Designing a minibinder against a bacterial methylmalonyl-CoA epimerase

The target is a bacterial methylmalonyl-CoA epimerase, or possibly one domain of it: MKTMLIDHLGVAVADIEKALETYADLFGYKLLRGPYDDPTQQARVAFIGSGQEGDVVLELIAPLGDDSHVARTLAKGVSAYHVCYEVEDIEKTLEEFRGKGSIIVSNPVPAVAYDGRRIAWVLTPTRQLTEFVERSAPMDR

The starting binder has 82 residues: MKNLTKKERAVVEVFDRLAEFKERQPDQFEFHFSNPDNRKAVIEQVMKTKGVSIEEIYEIMRKNGSEDEYRAFMYIAQELLQ

The predicted pose of the binder on its target:
Amino acid sequence: MKTMLIDHLGVAVADIEKALETYADLFGYKLLRGPYDDPTQQARVAFIGSGQEGDVVLELIAPLGDDSHVARTLAKGVSAYHVCYEVEDIEKTLEEFRGKGSIIVSNPVPAVAYDGRRIAWVLTPTRQLTEFVERSAPMDR
Amino acid sequence: MKNLTKKERAVVEVFDRLAEFKERQPDQFEFHFSNPDNRKAVIEQVMKTKGVSIEEIYEIMRKNGSEDEYRAFMYIAQELLQ
Repeated sequence: MKTMLIDHLGVAVADIEKALETYADLFGYKLLRGPYDDPTQQARVAFIGSGQEGDVVLELIAPLGDDSHVARTLAKGVSAYHVCYEVEDIEKTLEEFRGKGSIIVSNPVPAVAYDGRRIAWVLTPTRQLTEFVERSAPMDR
Repeated sequence: MKNLTKKERAVVEVFDRLAEFKERQPDQFEFHFSNPDNRKAVIEQVMKTKGVSIEEIYEIMRKNGSEDEYRAFMYIAQELLQ
């Protein structure tokens, strides 16, 4: 029986470069990967953390393109947090989650930050926005 | 007043959850649901998992949804209600 592994925790920010400076100053975090621009996700993302093996990874997420709704969200003091889990079979995972009451909010699409590995999004019965990333693209990348 | 069947309650809960998602995380809600395929997939999921037609969902939400829940439903279902 396999348990699902956390890939990252998502944190919304207004500006990636500013946030990189802030997290380095306050928490000693390093840029681990990125930044990446993903037009399909309408986001610019960067992955940060302590750099220690096995420690949690944060995904900083900024809007990509025109974004009056992000300005409203940030003006309200709300940032989005999500947990992303790495899964072996994203299609089967979605079917199981749907059967247990999760709402699929995005079906699998390739992600730039993962070299084309697909990501998908659900709202769980506990009202948590949750991401999945497939472990590897089965055919090509 | 609120003597909903199990089916009606299950349908309303989907759109209550989506309305709360929009309120709490409006930028994430927009990222996902600006794509009409994702909106259509939600409606298809409700129809399949709750055993209801789009007309039944509309009637359930019209009669029983709060203002925010009904608005979330109308937004998500917009292509199917034209």

The site centers on target strands bearing the nonpolar Ile103, Val105, Trp121, Leu123 and Leu129. Around them the target offers backbone groups and polar side chains, including His69, Arg98, Ser106 and Arg127. The binder meets this surface with its first three helices. All structures and outcomes here are computed, so they are plausible predictions that no experiment has checked.

1. What happens on mutating binder Pro26 to Val, Ala41 to Tyr and Thr49 to Tyr? Pro26 has no steady partner, Ala41 grazes target Asn107, and Thr49 rests against target Arg98. The prediction is essentially unchanged, and the starting design remains the running best. Tyr41 lies against target Ile104 and Asn107, and Tyr49 hydrogen-bonds to target Glu95. Losses on binder helix 1, including Asp16's salt bridge to target Arg127, may offset these additions.

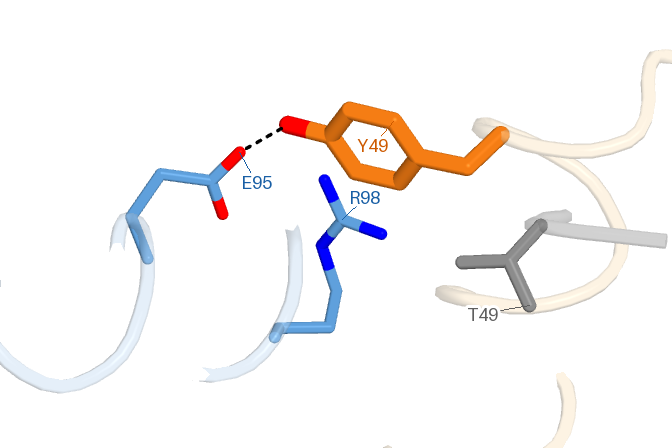
Binder Thr49 to Tyr, with the old side chain gray, the new one orange, and target Glu95 and Arg98 blue. Each close-up shows one of several predicted models, with close polar atoms joined by dashes; some don't hold up in repeat predictions, and the text doesn't count them.

2. How does a candidate with Asp16 to Val, Glu20 to Leu and Gln25 to Lys fare? Both helix 1 acids form salt bridges with target Arg127, while Gln25, in a loop, brushes target Tyr81 and Leu129. It underperforms in silico and is dropped. Leu20 still touches the arginine, but both bridges vanish and binder Arg24 now sits near that positive charge. Nonpolar contact probably cannot replace the charge pairing.

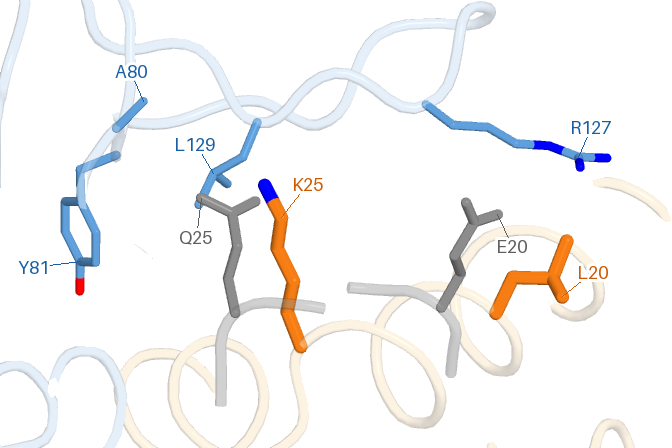
Binder Glu20 to Leu and Gln25 to Lys, with target Tyr81, Arg127 and Leu129.

3. What follows from Phe33 to Ile and Gln45 to His? Phe33, on helix 2, contacts target Val105. Gln45, on helix 3, lies along target Arg98 and hydrogen-bonds to the backbone of target Ser102 and Ile104. The result is a predicted loss, so neither is kept. Ile33 retains its partner, but His45 trades those bonds for one to the backbone of target Arg98. A ring may be unable to match the geometry of glutamine's flexible amide.

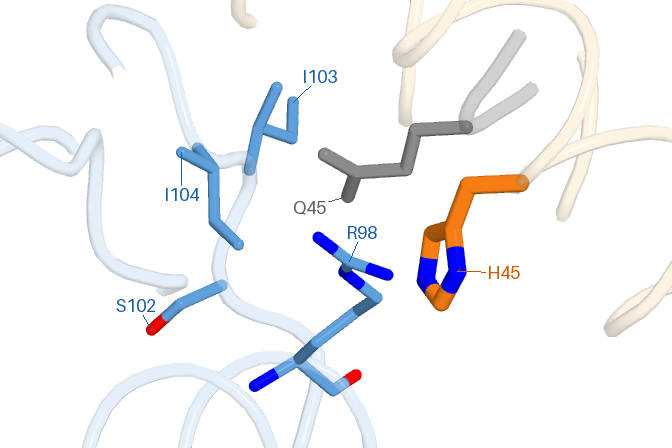
Binder Gln45 to His, with target Arg98, Ser102 and Ile104.

4. Does mutating Glu13 to Asp and Phe21 to Leu matter? On helix 1, Glu13 pairs with target Arg127, and Phe21 covers target Leu123 and Leu129. The candidate is computed to be about neutral and is not adopted. Asp13 preserves the salt bridge and Leu21 reaches both leucines, suggesting that smaller side chains of similar chemistry suffice.

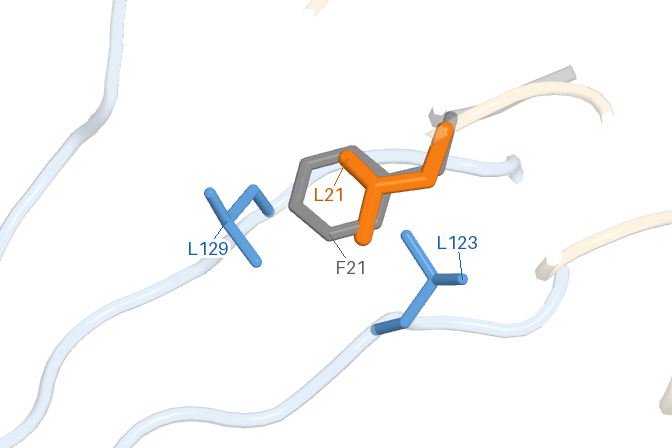
Binder Phe21 to Leu, with target Leu123 and Leu129.

5. What do Asn38 to Val and Gln45 to Leu do on helix 3? Asn38 hydrogen-bonds to target Ser106 and the Asn107 backbone, and Gln45 to the target backbone at Ser102 and Ile104. The pair is predicted to destabilize the complex severely and is discarded. The binder can no longer be placed reliably, so its new contacts are unknown. Neither replacement side chain can hydrogen-bond, which suggests that one or both amides help position the helix.

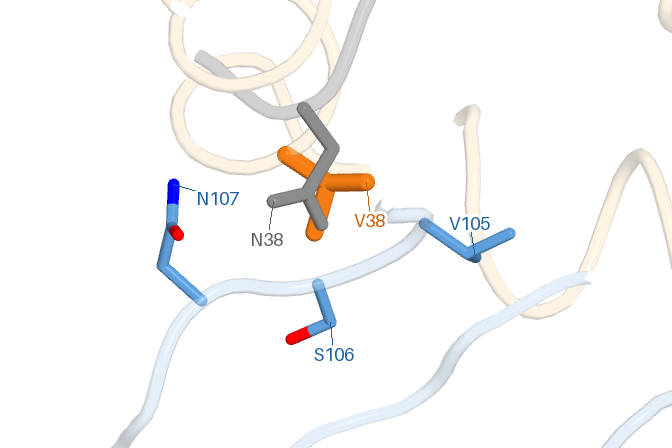
Binder Asn38 to Val, with target Val105, Ser106 and Asn107.

6. How does the binder respond to Arg17 to Met, Phe21 to Leu and Gln25 to Leu? Arg17, on helix 1, lies across target Ile103 and hydrogen-bonds to the backbone of target Gly101, Leu123 and Thr124. Phe21 covers target Leu123 and Leu129, and Gln25 skims target Tyr81 and Leu129. The modelled interface improves, making this the running best. Met17 settles against target Ile103, Leu123 and Arg127, Leu21 keeps only Leu123, and Leu25 makes glancing contact. Binder Gln28 gains a hydrogen bond to target Thr73. Methionine may avoid the cost of burying a charge on this largely nonpolar patch, though its contribution is not isolated.

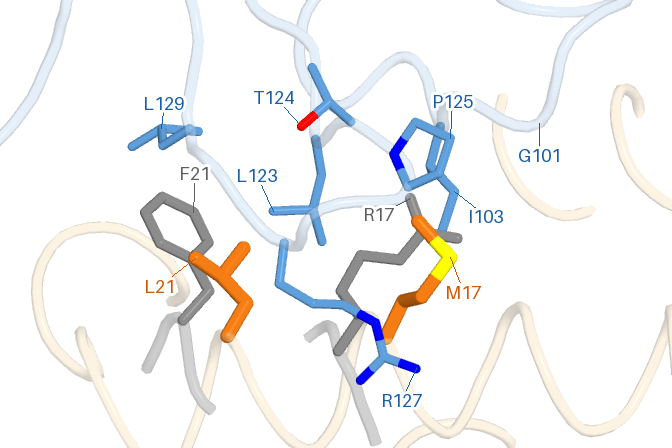
Binder Arg17 to Met and Phe21 to Leu, with target Ile103, Leu123, Arg127 and Leu129.

7. What comes of Phe33 to Leu with Asn64 to Tyr? Phe33 touches target Val105, while Asn64, on helix 4, has no lasting target contact. There is a predicted gain, and both mutations join the running best. Leu33 meets the same valine and Tyr64 finds no steady partner, so the contacts do not explain the gain.

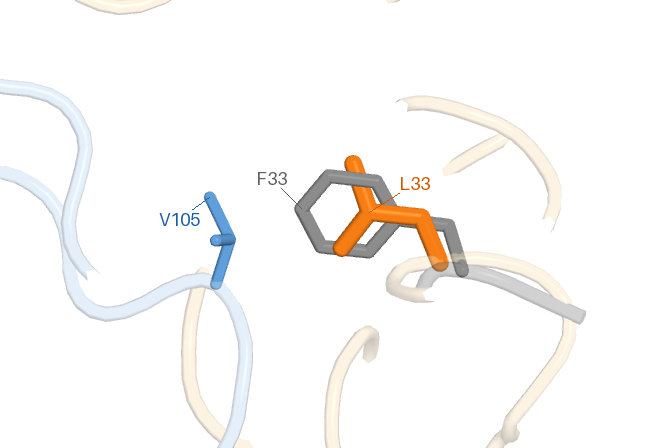
Binder Phe33 to Leu, with target Val105.

8. Where do Leu21 to Phe and Thr49 to Glu lead? Leu21 sits against target Leu123, and Thr49 now only grazes target Arg98. The candidate is about level in silico, leaving the running best in place. Phe21 adds target Leu129, and Glu49 forms a salt bridge with Arg98. The bridge may merely repay the cost of stripping water from its charges.

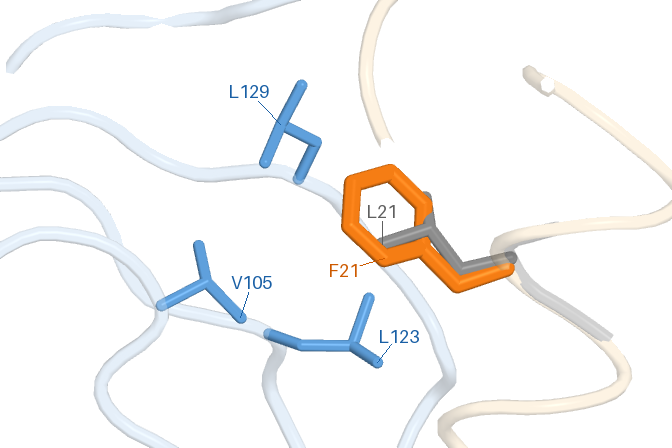
Binder Leu21 to Phe, with target Val105, Leu123 and Leu129.

9. What if Leu21 to Phe comes with Glu13 to Lys and Glu67 to Lys? Leu21 touches target Leu123, Glu13 pairs with target Arg127, and Glu67, on helix 5, has no steady partner. No appreciable change is predicted, and none is retained. Lys13 loses the bridge, while binder Phe21 and Leu25 both engage target Leu129. Either that bridge matters little while binder Asp16 and Glu20 remain, or the added contact compensates.

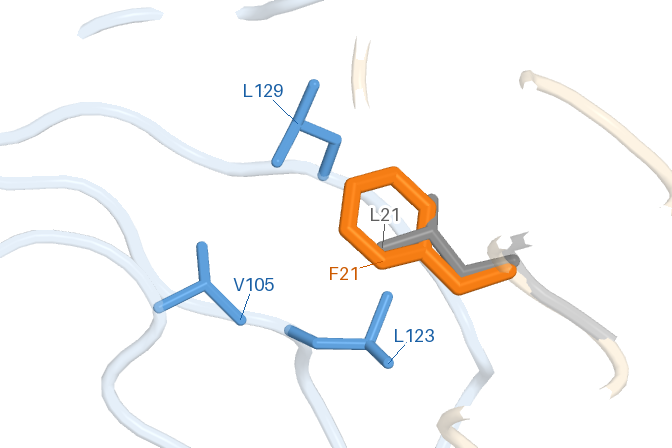
Binder Leu21 to Phe, shown beside target Val105, Leu123 and Leu129.

10. How do Arg24 to Ile and Phe31 to Gln affect the complex? Arg24 brushes target Arg127, and Phe31, on helix 2, nestles against target Gln41, Gln42 and His69. The modelled interface deteriorates sharply, and the candidate is set aside. Gln31 holds no steady contact, Ile24 just reaches target Lys76, and binder Asp27 loses its salt bridges to target Arg72 and Lys76. The aromatic ring plausibly seats helix 2, although the mutation at 24 may share responsibility.

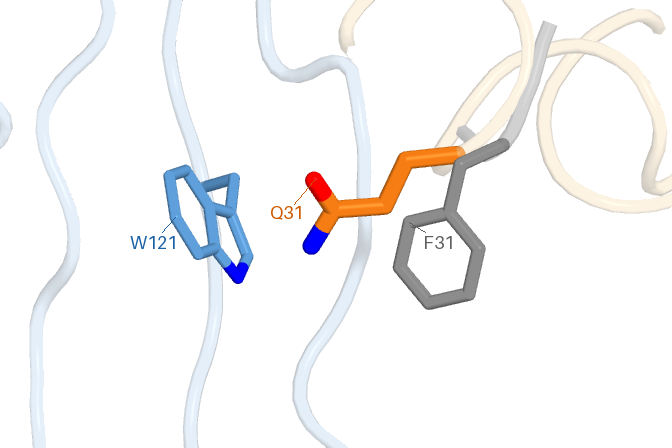
Binder Phe31 to Gln, with the old binder laid onto the new pose and target Trp121 drawn.

11. What results from Glu23 to Lys and Gln28 to Glu? Glu23 has no regular target partner. Gln28, on helix 2, hydrogen-bonds to target His69 and Thr73 and leans on target Tyr81 and Leu129. This candidate outperforms the running best in silico and replaces it. Glu28 keeps those interactions and fits more closely against His69, while binder Arg24 gains a hydrogen bond to the backbone of target Arg127. A carboxylate may be the better acceptor here, though Lys23 could contribute without direct contact.

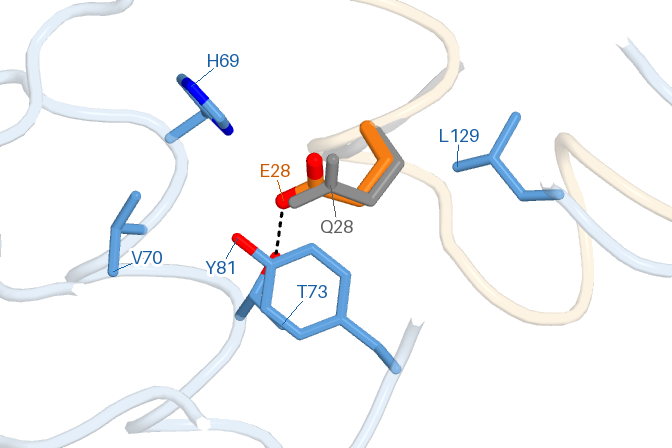
Binder Gln28 to Glu, with target His69, Thr73, Tyr81 and Leu129.

12. What is the effect of Glu28 to Gln with Asn38 to Tyr? Glu28 hydrogen-bonds to target His69 and Thr73, and Asn38 to target Ser106 and the backbone of Val105 and Asn107. The combination is computed to be unfavorable and is not kept. Gln28 retains its bonds but fits less closely against His69. Tyr38 touches Ser106 and Asn107 without hydrogen bonding, probably because it is too bulky for the amide's place. Either mutation could contribute.

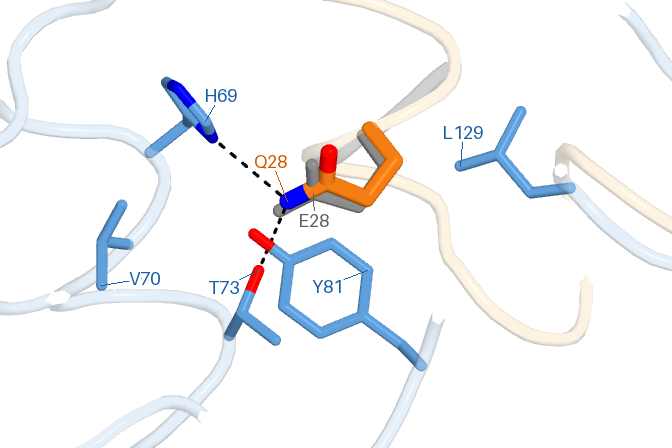
Binder Glu28 to Gln, with target His69, Thr73, Tyr81 and Leu129.

13. How do Asp16 to Ser, Glu20 to Val and Leu33 to His compare with the running best? The acids pair with target Arg127, and Leu33 contacts target Val105. A predicted loss leaves the running best unchanged. Ser16 hydrogen-bonds to the arginine and Val20 touches it, but neither balances its charge. That is a likely cost, as is setting polar His33 against the valine.

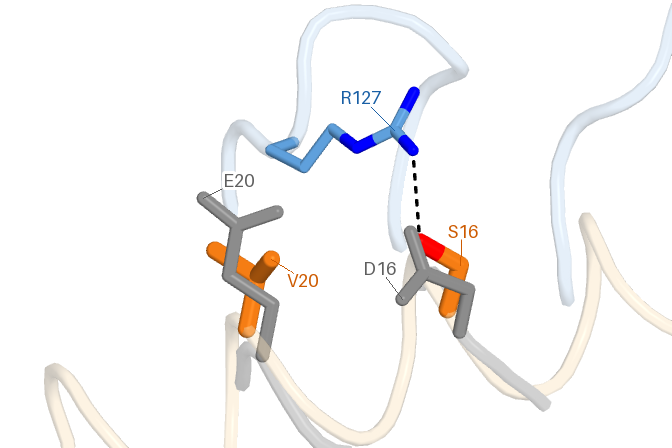
Binder Glu20 to Val and Asp16 to Ser, with target Arg127.

14. What about Leu18 to Met and Glu28 to Asp? Leu18, on helix 1, abuts target Ile103, and Glu28 bonds to target His69 and Thr73. The candidate underperforms in silico and goes no further. Met18 additionally reaches target Val105, but Asp28 loses His69 while keeping Thr73. Since the charge is unchanged, aspartate's shorter reach is a plausible cause.

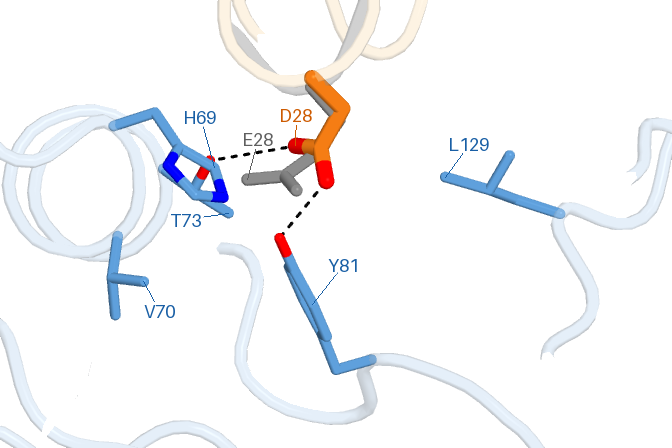
Binder Glu28 to Asp, with target His69, Thr73, Tyr81 and Leu129.

15. What changes with Met17 to Ile and Leu25 to Tyr? Met17 spans target Ile103, Leu123, Pro125 and Arg127, and Leu25 now rests on target Val78. The predicted loss is large, and both are rejected. Ile17 misses Pro125, while Tyr25 keeps Val78. Binder Glu20 and Arg24 lose contacts with target Arg127, as does binder Pro26 with target Lys76. Isoleucine's branching near the backbone, tyrosine's bulk, or both may shift helix 1 and the following loop.

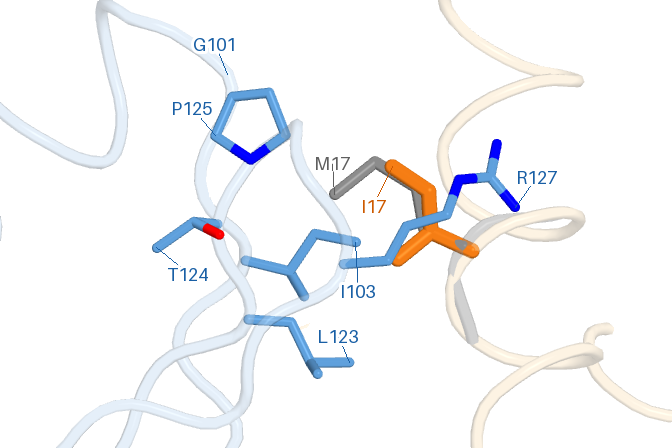
Binder Met17 to Ile, with target Ile103, Leu123, Pro125 and Arg127.

16. How does a candidate with Glu20 to Ile, Asn38 to Arg and Gln45 to Met perform? Glu20 pairs with target Arg127, and the two amides hydrogen-bond along the target stretch from Ser102 to Asn107. The mutations are predicted to destabilize the complex and are not adopted. Ile20 forfeits the salt bridge and Met45 the backbone bonds. Arg38 bonds to target Asn107 but no longer to Val105 or Ser106. The thinner polar network probably accounts for the decline.

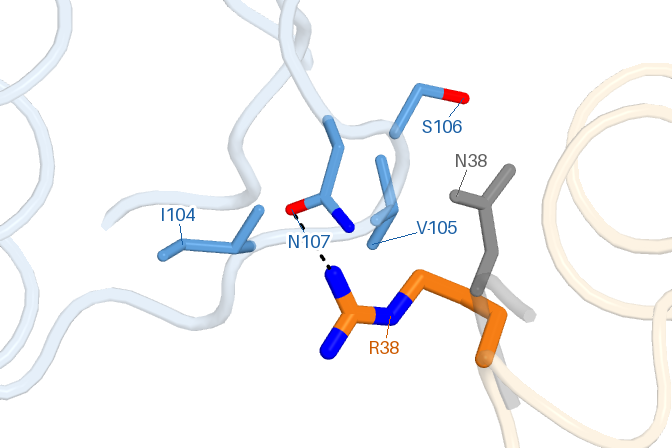
Binder Asn38 to Arg, with target Ile104, Val105, Ser106 and Asn107.

The best design overall is candidate 11, a large predicted gain over the start. It carries Arg17 to Met, Phe21 to Leu, Glu23 to Lys, Gln25 to Leu, Gln28 to Glu, Phe33 to Leu and Asn64 to Tyr.

Its sequence is: MKNLTKKERAVVEVFDMLAELKKRLPDEFEFHLSNPDNRKAVIEQVMKTKGVSIEEIYEIMRKYGSEDEYRAFMYIAQELLQ

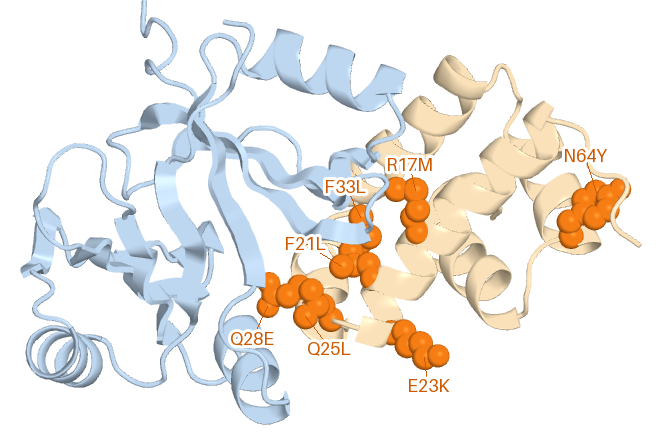
The final complex, with the target pale blue, the binder pale orange, and side chains that differ from the start as orange spheres.

For this target, the predictions favor a nonpolar center held by well-placed polar groups, though the grouped mutations make each position's role an inference. In the center, they favor flexible binder Met17, with Leu18 and Leu33, over target Ile103, Val105 and Leu123. Binder position 21 accepts either leucine or phenylalanine, and position 31 appears to need an aromatic ring against target Gln41, Gln42 and His69.

Around that center, they favor binder acids at 16 and 20 facing target Arg127, and a glutamate at 28, long enough to reach both target His69 and Thr73. The amides of binder Asn38 and Gln45 supply hydrogen bonds along the target backbone. The predictions argue against replacing those amides, neutralizing the acids at 16 and 20, shortening Glu28, giving up Phe31, or combining Ile17 with Tyr25. Extra contacts from binder positions 41 and 49 come with no computed benefit in the combinations tried.